Mutating a nanobody against a YCII-related protein

The target was a YCII-related domain-containing protein from Bacillota, possibly just one domain of it: MLFMLIVKASKNSEAGNLPPVELMQAMTQFNENLVQAGVRIMARGLHPSSNALRISYPIAGGEPVIMEGPFSEPKDLIAGFILIDVQSKEEAVYWAKRMPDPQGYGEGEIELRQVF

The starting nanobody, numbered sequentially rather than by an antibody scheme: QVQLQESGGGLVQAGGSLRLSCAASGHSISSYAMGWFRQAPGKEREFVGAIWYSGGTTSYADSVKDRFTISRDNAKNTVYLEMNNLKPEDTAVYYCAAMGGLFGVIKLEEDYHYWGQGTQVTVSS

Predicted starting complex, target first:
């Protein structure tokens, strides 16, 4: 079963500010634990939204509307993700609960989503 | 997309020193962990060392520890590998690589998504 651990953006990650070193080291250890367990498929960080486009379709079948970043709502943005292949949703939740704070500064948030 | 180009490889005698450079373009390296890997003839590509983001923290393979030093110059968008007391077993193609974000393991080549073309280092006995 495929699940995605989605790391939400923050004001600091959008500004290019790194978490404290201790959190970066904890994230490295967490990724090593996923690899050791054989469940990690891939992991990627994303660039800040200043490098992004949003393309919306306000009229069904109509022309797209393009907005260039940066975007102001970090909770609507993704800073990175980890794709895992696990035996159950309970196993996915087990890993999600063990992920360290990926942002610091009181700004961290992750979302667990199943992938088709 | 960040593009990486190694330079400074060549032929050197055992016990000698060499400095490799990795010039980056397209994006600032200040947002990347930067790694050095090498591949000797007939062997798998192996981790040499890495430097974390702008903080200057480094990690090295045991075989090169205390002989090799990684540094970065973010203003020049360049990473360096200073190699001292070179040995014939250091003969390899040396690759510079970049890993964005906090979601990888700095010793694992599969977590690096931008790679240079490599530069040959040959250490004669």
């Amino acid at each position: 079963m495929l699940f995605m651990l989605i790391v939400k953006a923050s004001k600091n990650s959008e500004a290019g500010n790194l978490p404290p070193v201790e959190l970066m080291q904890a994230m490295t250890q967490f990724n090593e634990n996923l690899v050791q367990a054989g469940v990690r498929i891939m992991a990627r960080g994303l660039h800040p939204s200043s490098n992004a486009l949003r393309i919306s379709y306000p009229i069904a079948g109509g022309e797209p509307v393009i907005m260039e970043g940066p975007f102001s709502e970090p909770k609507d943005l993704i800073a990175g993700f980890i794709l895992i292949d696990v035996q159950s949703k309970e196993e996915a939740v087990y890993w999600a609960k063990r992920m360290p704070d990926p942002q610091g500064y009181g700004e961290g948030e992750i979302e667990l989503r199943q992938v088709f | 997309q960040v593009q990486l180009q190694e330079s400074g490889g060549g032929l050197v005698q055992a016990g000698g020193s060499l400095r490799l450079s990795c010039a980056a373009s397209g994006h600032s390296i200040s947002s990347y962990a930067m790694g050095w890997f090498r591949q000797a003839p007939g062997k798998e590509r192996e981790f040499v060392g890495a430097i974390w983001y702008s903080g200057g923290t480094t990690s090295y393979a045991d075989s090169v520890k205390d002989r090799f030093t990684i540094s970065r110059d973010n203003a020049k968008n360049t990473v360096y590998l200073e190699m001292n007391n070179l040995k014939p077993e250091d003969t390899a193609v040396y690759y510079c690589a970049a890993m964005g974000g906090l979601f990888g393991v700095i010793k694992l080549e599969e977590d690096y998504h931008y790679w240079g073309q490599g530069t040959q280092v040959t250490v004669s006995s």

All structures and binding outcomes here were computed, and none was measured in an experiment.

The first candidate was F103->W + I106->V, both in the nanobody's CDR3. F103 lay against a patch of the target including V7, M27, A43, R44, G45, G80 and I82, while I106 had no lasting contact. Predicted binding stayed put, so the starting design remained the reference. W103 covered only part of that patch, V106 stayed clear, and the nanobody's W52 lost its contacts. A bigger ring apparently bought nothing.

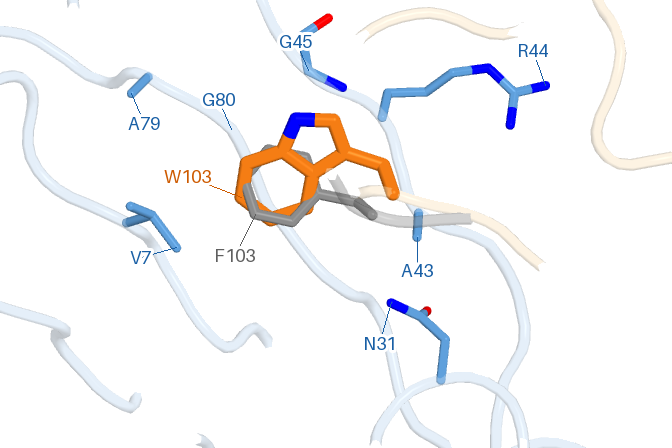
F103->W near target V7, R44, G45 and G80, with the old side chain gray, the new one orange and target residues blue. Here and below, any dashes link polar atoms that lie close in one sampled model; the text goes by what most predictions agree on, which may be fewer bonds.

Next came A33->I + F103->G, changing a CDR1 alanine with no steady contact and that same phenylalanine. The binder was predicted to hold on more tightly, and this became the reference. The pose shifted: I33 grazed target M24, the G103 backbone hydrogen-bonded to target N31, binder L102 reached target V7, and binder Y53 bonded to the backbone of target P19. Losing the ring may have let the loops settle better, though the two mutations were not tested separately.

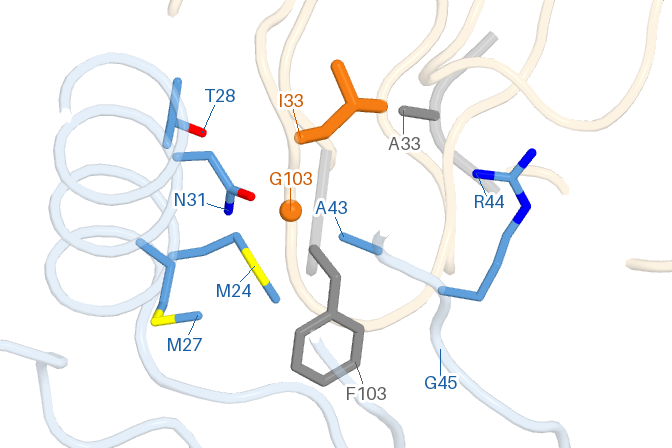
F103->G + A33->I near target M24, M27, N31 and R44.

In G104->Y + I106->T, the CDR3 glycine had been making a backbone hydrogen bond to target T28, which I106 just brushed. Predicted binding suffered. Y104 reached target M27, T28, N31 and R40, and T106 grazed N31, but the pose moved, costing binder W52 some of its packing and Y53 its hydrogen bond. The new CDR3 contacts probably came at the expense of CDR2.

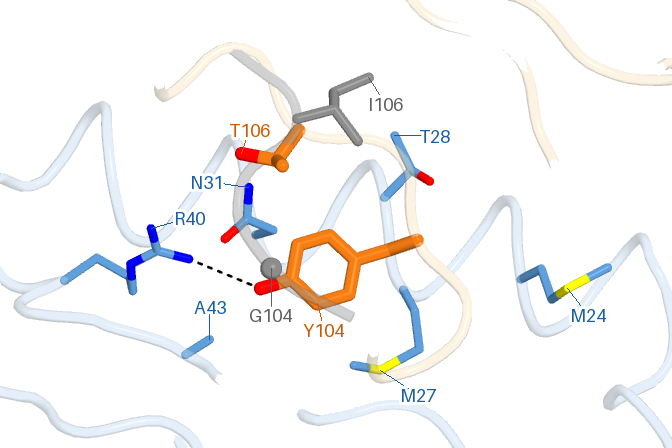
G104->Y + I106->T near target M27, T28, N31 and R40, with the old binder overlaid on the new pose.

G104->R + V105->P changed that glycine along with the valine resting on target N31 and E32. Compared with the reference, it produced much looser predicted binding. The complex was too uncertain for contacts to be read. Replacing glycine and adding proline both restrict a backbone, so the loop may have been unable to take its binding shape.

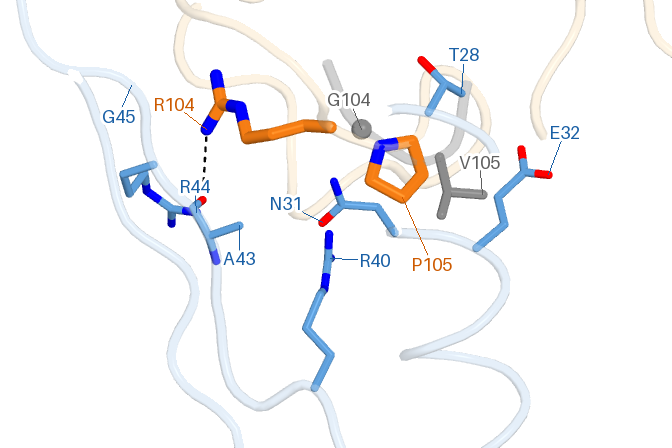
G104->R + V105->P near target T28, N31, E32 and R40.

W52->Y + E109->P paired the CDR2 tryptophan, which lay along V21, M24, Q25 and T28 of a target helix, with a CDR3 glutamate that had no stable contact. Predicted binding went up, and both mutations were carried forward. Y52 kept V21, M24 and Q25 and hydrogen-bonded to T28, while binder I33 and I106 settled against target M24 and T28, respectively. Tyrosine plausibly suited this partly polar surface by offering both a ring and a hydroxyl. P109 stayed off the target but might have stiffened the loop.

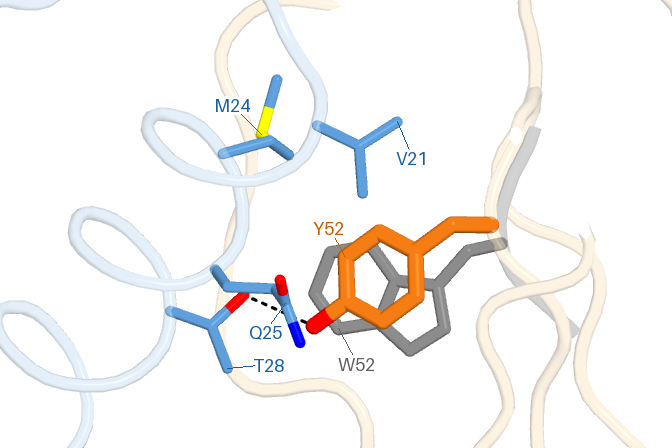
W52->Y near target V21, M24, Q25 and T28.

Y52->T + V105->S shrank that tyrosine and the valine on target N31 and E32. The modelled grip was far looser than the reference's. T52 reached only target M24, S105 sat on T28 and N31, and binder L108 left target V35. Small polar side chains probably could not cover the helix as the ring and valine had.

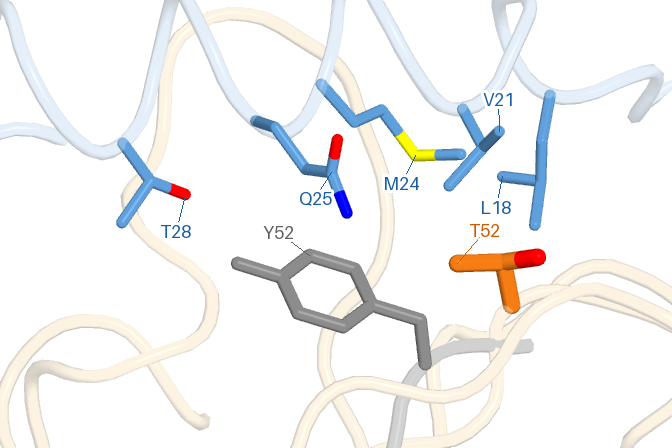
Y52->T near target V21, M24, Q25 and T28.

Y52->W + G103->F restored two starting residues, replacing the tyrosine on the helix and a glycine that only skimmed target M24 and N31. Predicted binding suffered badly. F103 regained most of its old patch, but W52 touched only target Q25, and binder L102 and Y53 lost target V7 and V21, respectively. The phenylalanine looked well packed, yet it may have kept its neighbors from seating properly.

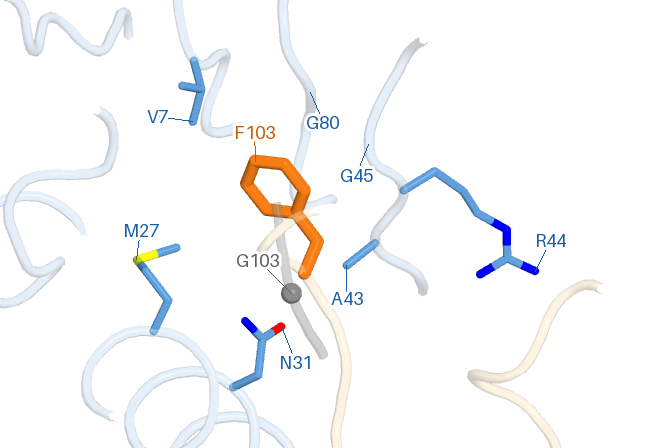
G103->F near target V7, M27, A43, R44 and G45.

S30->W + D111->P changed a CDR1 serine at the fringe of target L18 and the CDR3 aspartate that formed a salt bridge with target R40. The result was much weaker predicted binding. W30 did lean on L18, but P111 merely grazed target R44, and binder L108 and H113 lost contacts. Losing the charge pair and constraining the loop were likely costs.

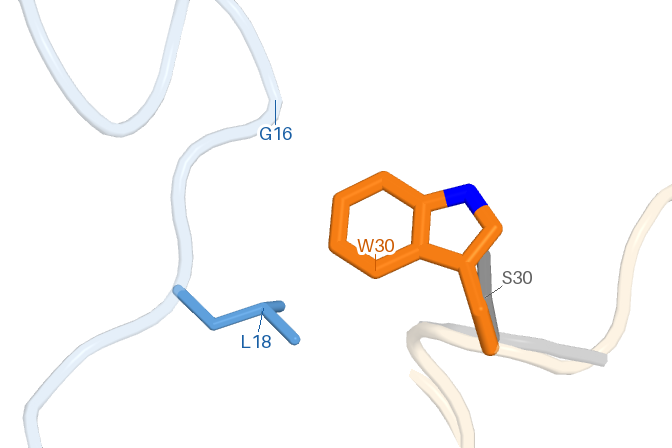
S30->W near target G16 and L18.

Y52->W + P109->R again replaced the tyrosine bonded to target T28, this time along with the proline that sat off the interface. Predicted binding went down. W52 still covered target V21, M24 and Q25 but made no bond to T28, and R109 found no partner. Binder S31 and I33 also lost their packing. This fit a preference for tyrosine, although removing the proline could have contributed.

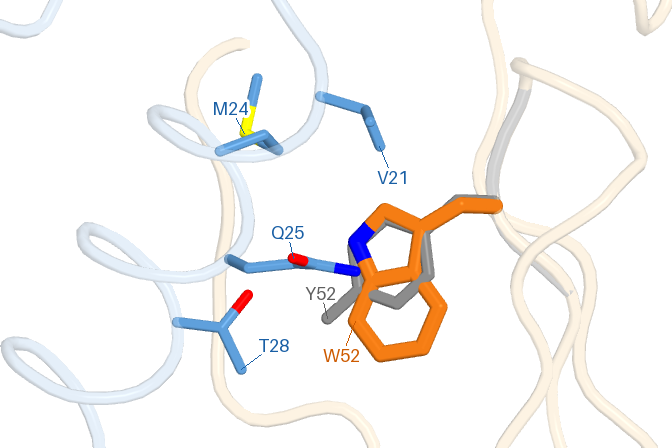
Y52->W near target V21, M24, Q25 and T28.

G100->R + L102->I changed a CDR3 glycine with no regular contact and the leucine touching target V7 and G80. The binder was expected to hold the target more tightly, making this the new reference. R100 brushed target G16 and L18, while I102 kept the leucine's partners and added a backbone hydrogen bond to target N31. Binder G103 bonded to target R40 through its backbone, and binder K107 formed a salt bridge with target E32. The gain perhaps came from a subtly reseated CDR3, for which neither mutation could take sole credit.

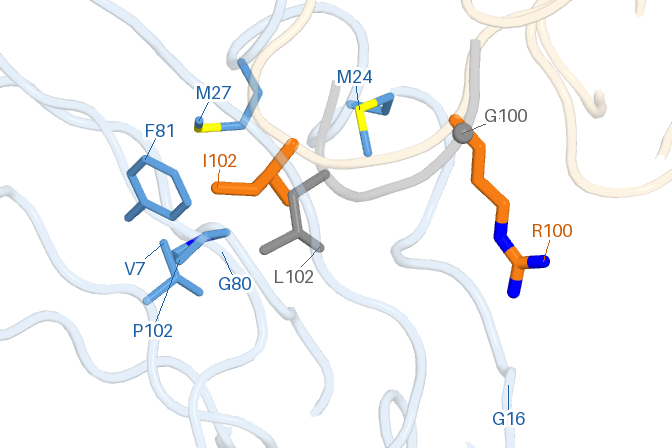
L102->I + G100->R near target V7, G16, G80 and F81.

M99->L + I102->L changed a CDR3 methionine with no persistent contact and the isoleucine on target V7, G80 and N31. Predicted binding weakened. L99 stayed off the target, and L102 touched target V7, A79 and P102, without G80 or the N31 bond. Isoleucine, which branches closer to the backbone, may have fitted better, but an indirect effect of L99 was also possible.

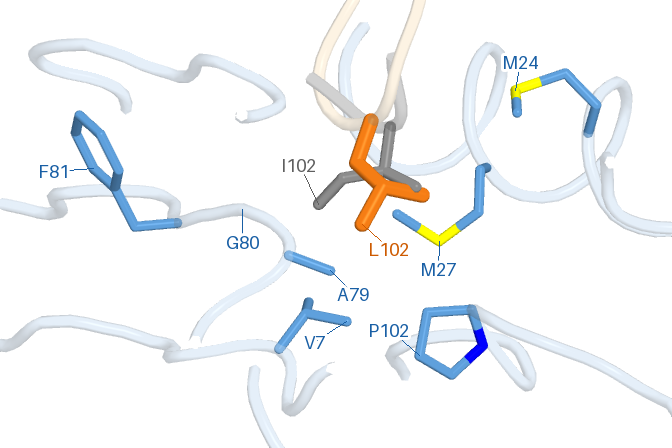
I102->L near target V7, A79, G80 and P102.

Y52->E + G104->P replaced the tyrosine spanning the target helix and a glycine now only lightly touching target T28 and N31. Against the reference, this gave far looser modelled binding. P104 made a backbone hydrogen bond to T28, but E52 had no steady contact, and binder Y53 lost target P19 and V21. Glutamate was probably a poor substitute for a ring lying over valine and methionine.

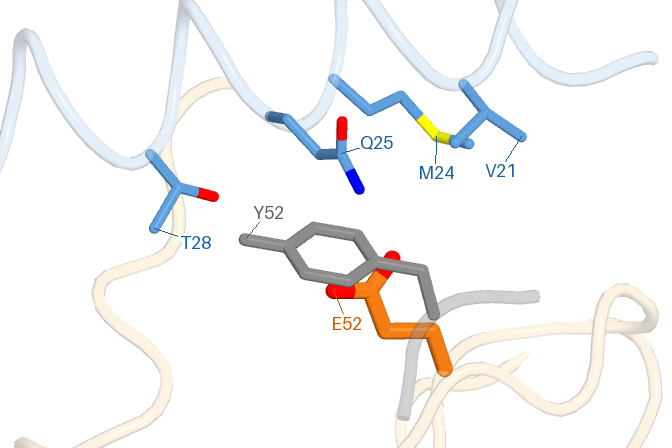
Y52->E near target V21, M24, Q25 and T28.

In G101->E + D111->G, the CDR3 glycine had been skimming target M24 and G45, and the aspartate was paired with target R40. Predicted binding fell sharply. E101 lay against target R44 without forming a salt bridge, G111 lost contact, and binder I102 slipped off target G80. Both candidates lacking D111 had now fared poorly, suggesting the R40 pairing mattered, though each carried another mutation.

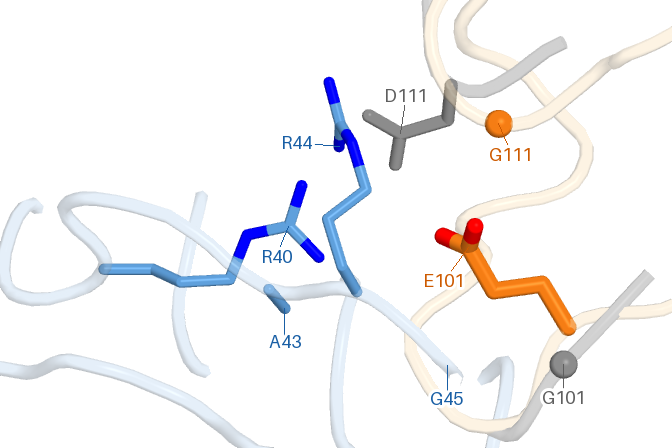
G101->E + D111->G near target R40, R44 and G45.

Y53->V + V105->T changed the valine on target N31 and E32 and the CDR2 tyrosine that covered target L18, V21 and M24 while bonding to the P19 backbone. The predicted hold was much looser. No reliable binding geometry emerged, so contacts could not explain it. Losing a ring and making the valine position polar may have weakened both loops at once.

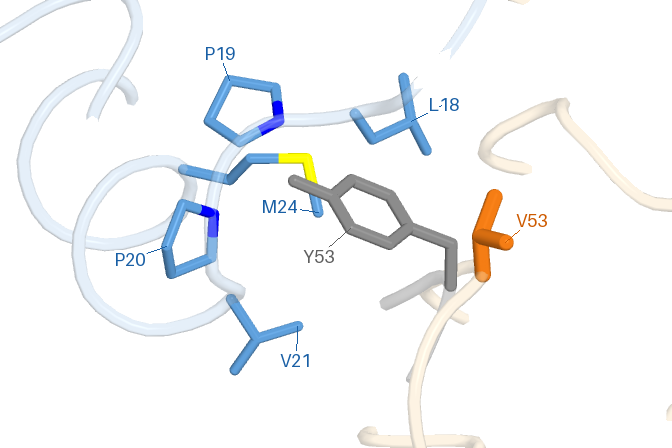
Y53->V near target L18, P19, V21 and M24.

Y53->V + I102->L combined that tyrosine mutation with a change to the isoleucine on target V7 and G80. Predicted binding suffered heavily. V53 retained only target L18, and neighboring Y52 lost target V21, M24 and its T28 bond. L102 kept V7 and the N31 bond but moved toward target A43, R44 and F81. The Y53 ring seemed to help hold CDR2 in place.

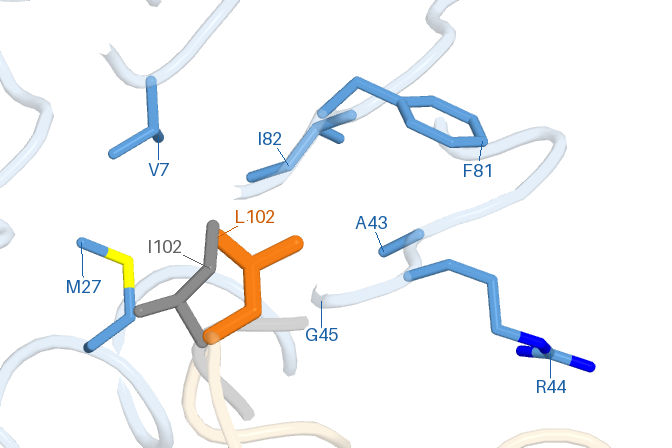
I102->L near target V7, A43, R44 and F81.

G104->D + I106->W changed the glycine beside target T28 and N31 and the isoleucine resting on T28. It produced far weaker predicted binding, with no trustworthy placement of the nanobody. Crowding against the helix was one possible cause. Every replacement of G104 had accompanied a loss, hinting that the loop needed glycine's small size or flexibility.

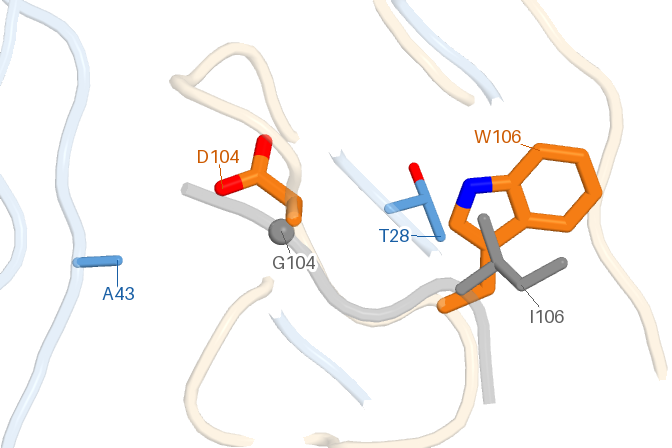
G104->D + I106->W near target T28 and A43.

S30->K + Y53->W changed the serine at the edge of target L18 and the tyrosine bonded to target P19. Predicted binding dropped steeply. K30 still only brushed L18, and W53 covered target L18, P19, V21 and M24 but made no hydrogen bond. The missing hydroxyl was a plausible reason, although the contacts changed little for so large a drop and K30 could have shared the blame.

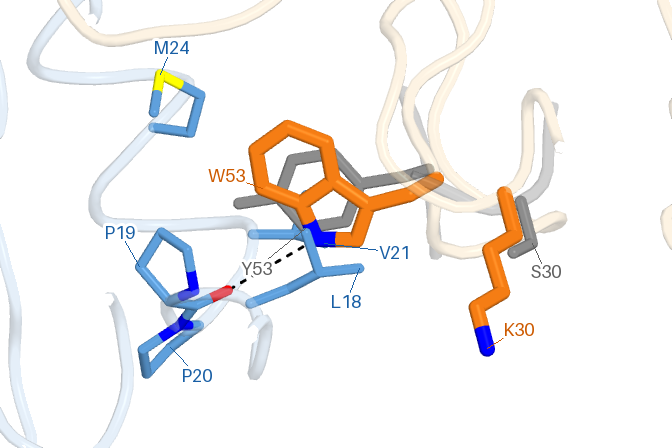
Y53->W + S30->K near target L18, P19, V21 and M24.

The best design overall carried A33->I + W52->Y + G100->R + L102->I + F103->G + E109->P. It had a confidently modelled interface and was predicted to bind far better than the start.

Its sequence was: QVQLQESGGGLVQAGGSLRLSCAASGHSISSYIMGWFRQAPGKEREFVGAIYYSGGTTSYADSVKDRFTISRDNAKNTVYLEMNNLKPEDTAVYYCAAMRGIGGVIKLPEDYHYWGQGTQVTVSS

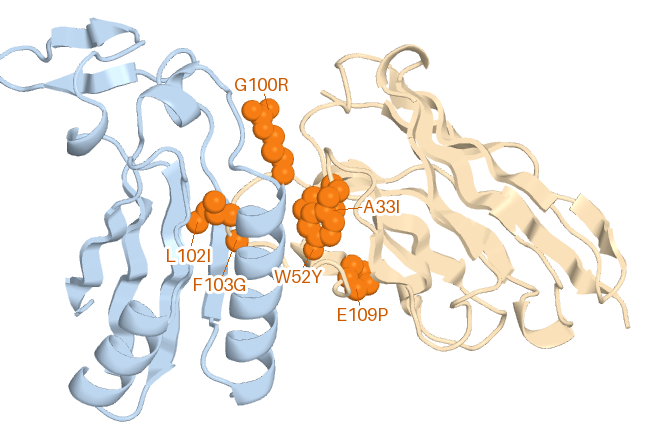
The whole final complex, with the target pale blue, the binder pale orange and side chains that differ from the start as orange spheres.

For this target, the predictions favored tyrosines at binder positions 52 and 53, with rings covering target L18, V21, M24 and Q25 and hydrogen bonds to T28 and the P19 backbone. In CDR3 they favored isoleucine at 102 against target V7 and G80, followed by glycines at 103 and 104. Nonpolar V105, I106 and L108 followed the target helix from T28 to V35, while binder K107 and D111 supplied opposite charges to target E32 and R40.

Since mutations always came in pairs, these preferences were inferences. The predictions argued against replacing either tyrosine, even with tryptophan, putting side chains at 103 or 104, using polar residues or proline at 105, and giving up the aspartate at 111. Extra contacts from one bulky residue repeatedly failed to help when the surrounding loops lost theirs.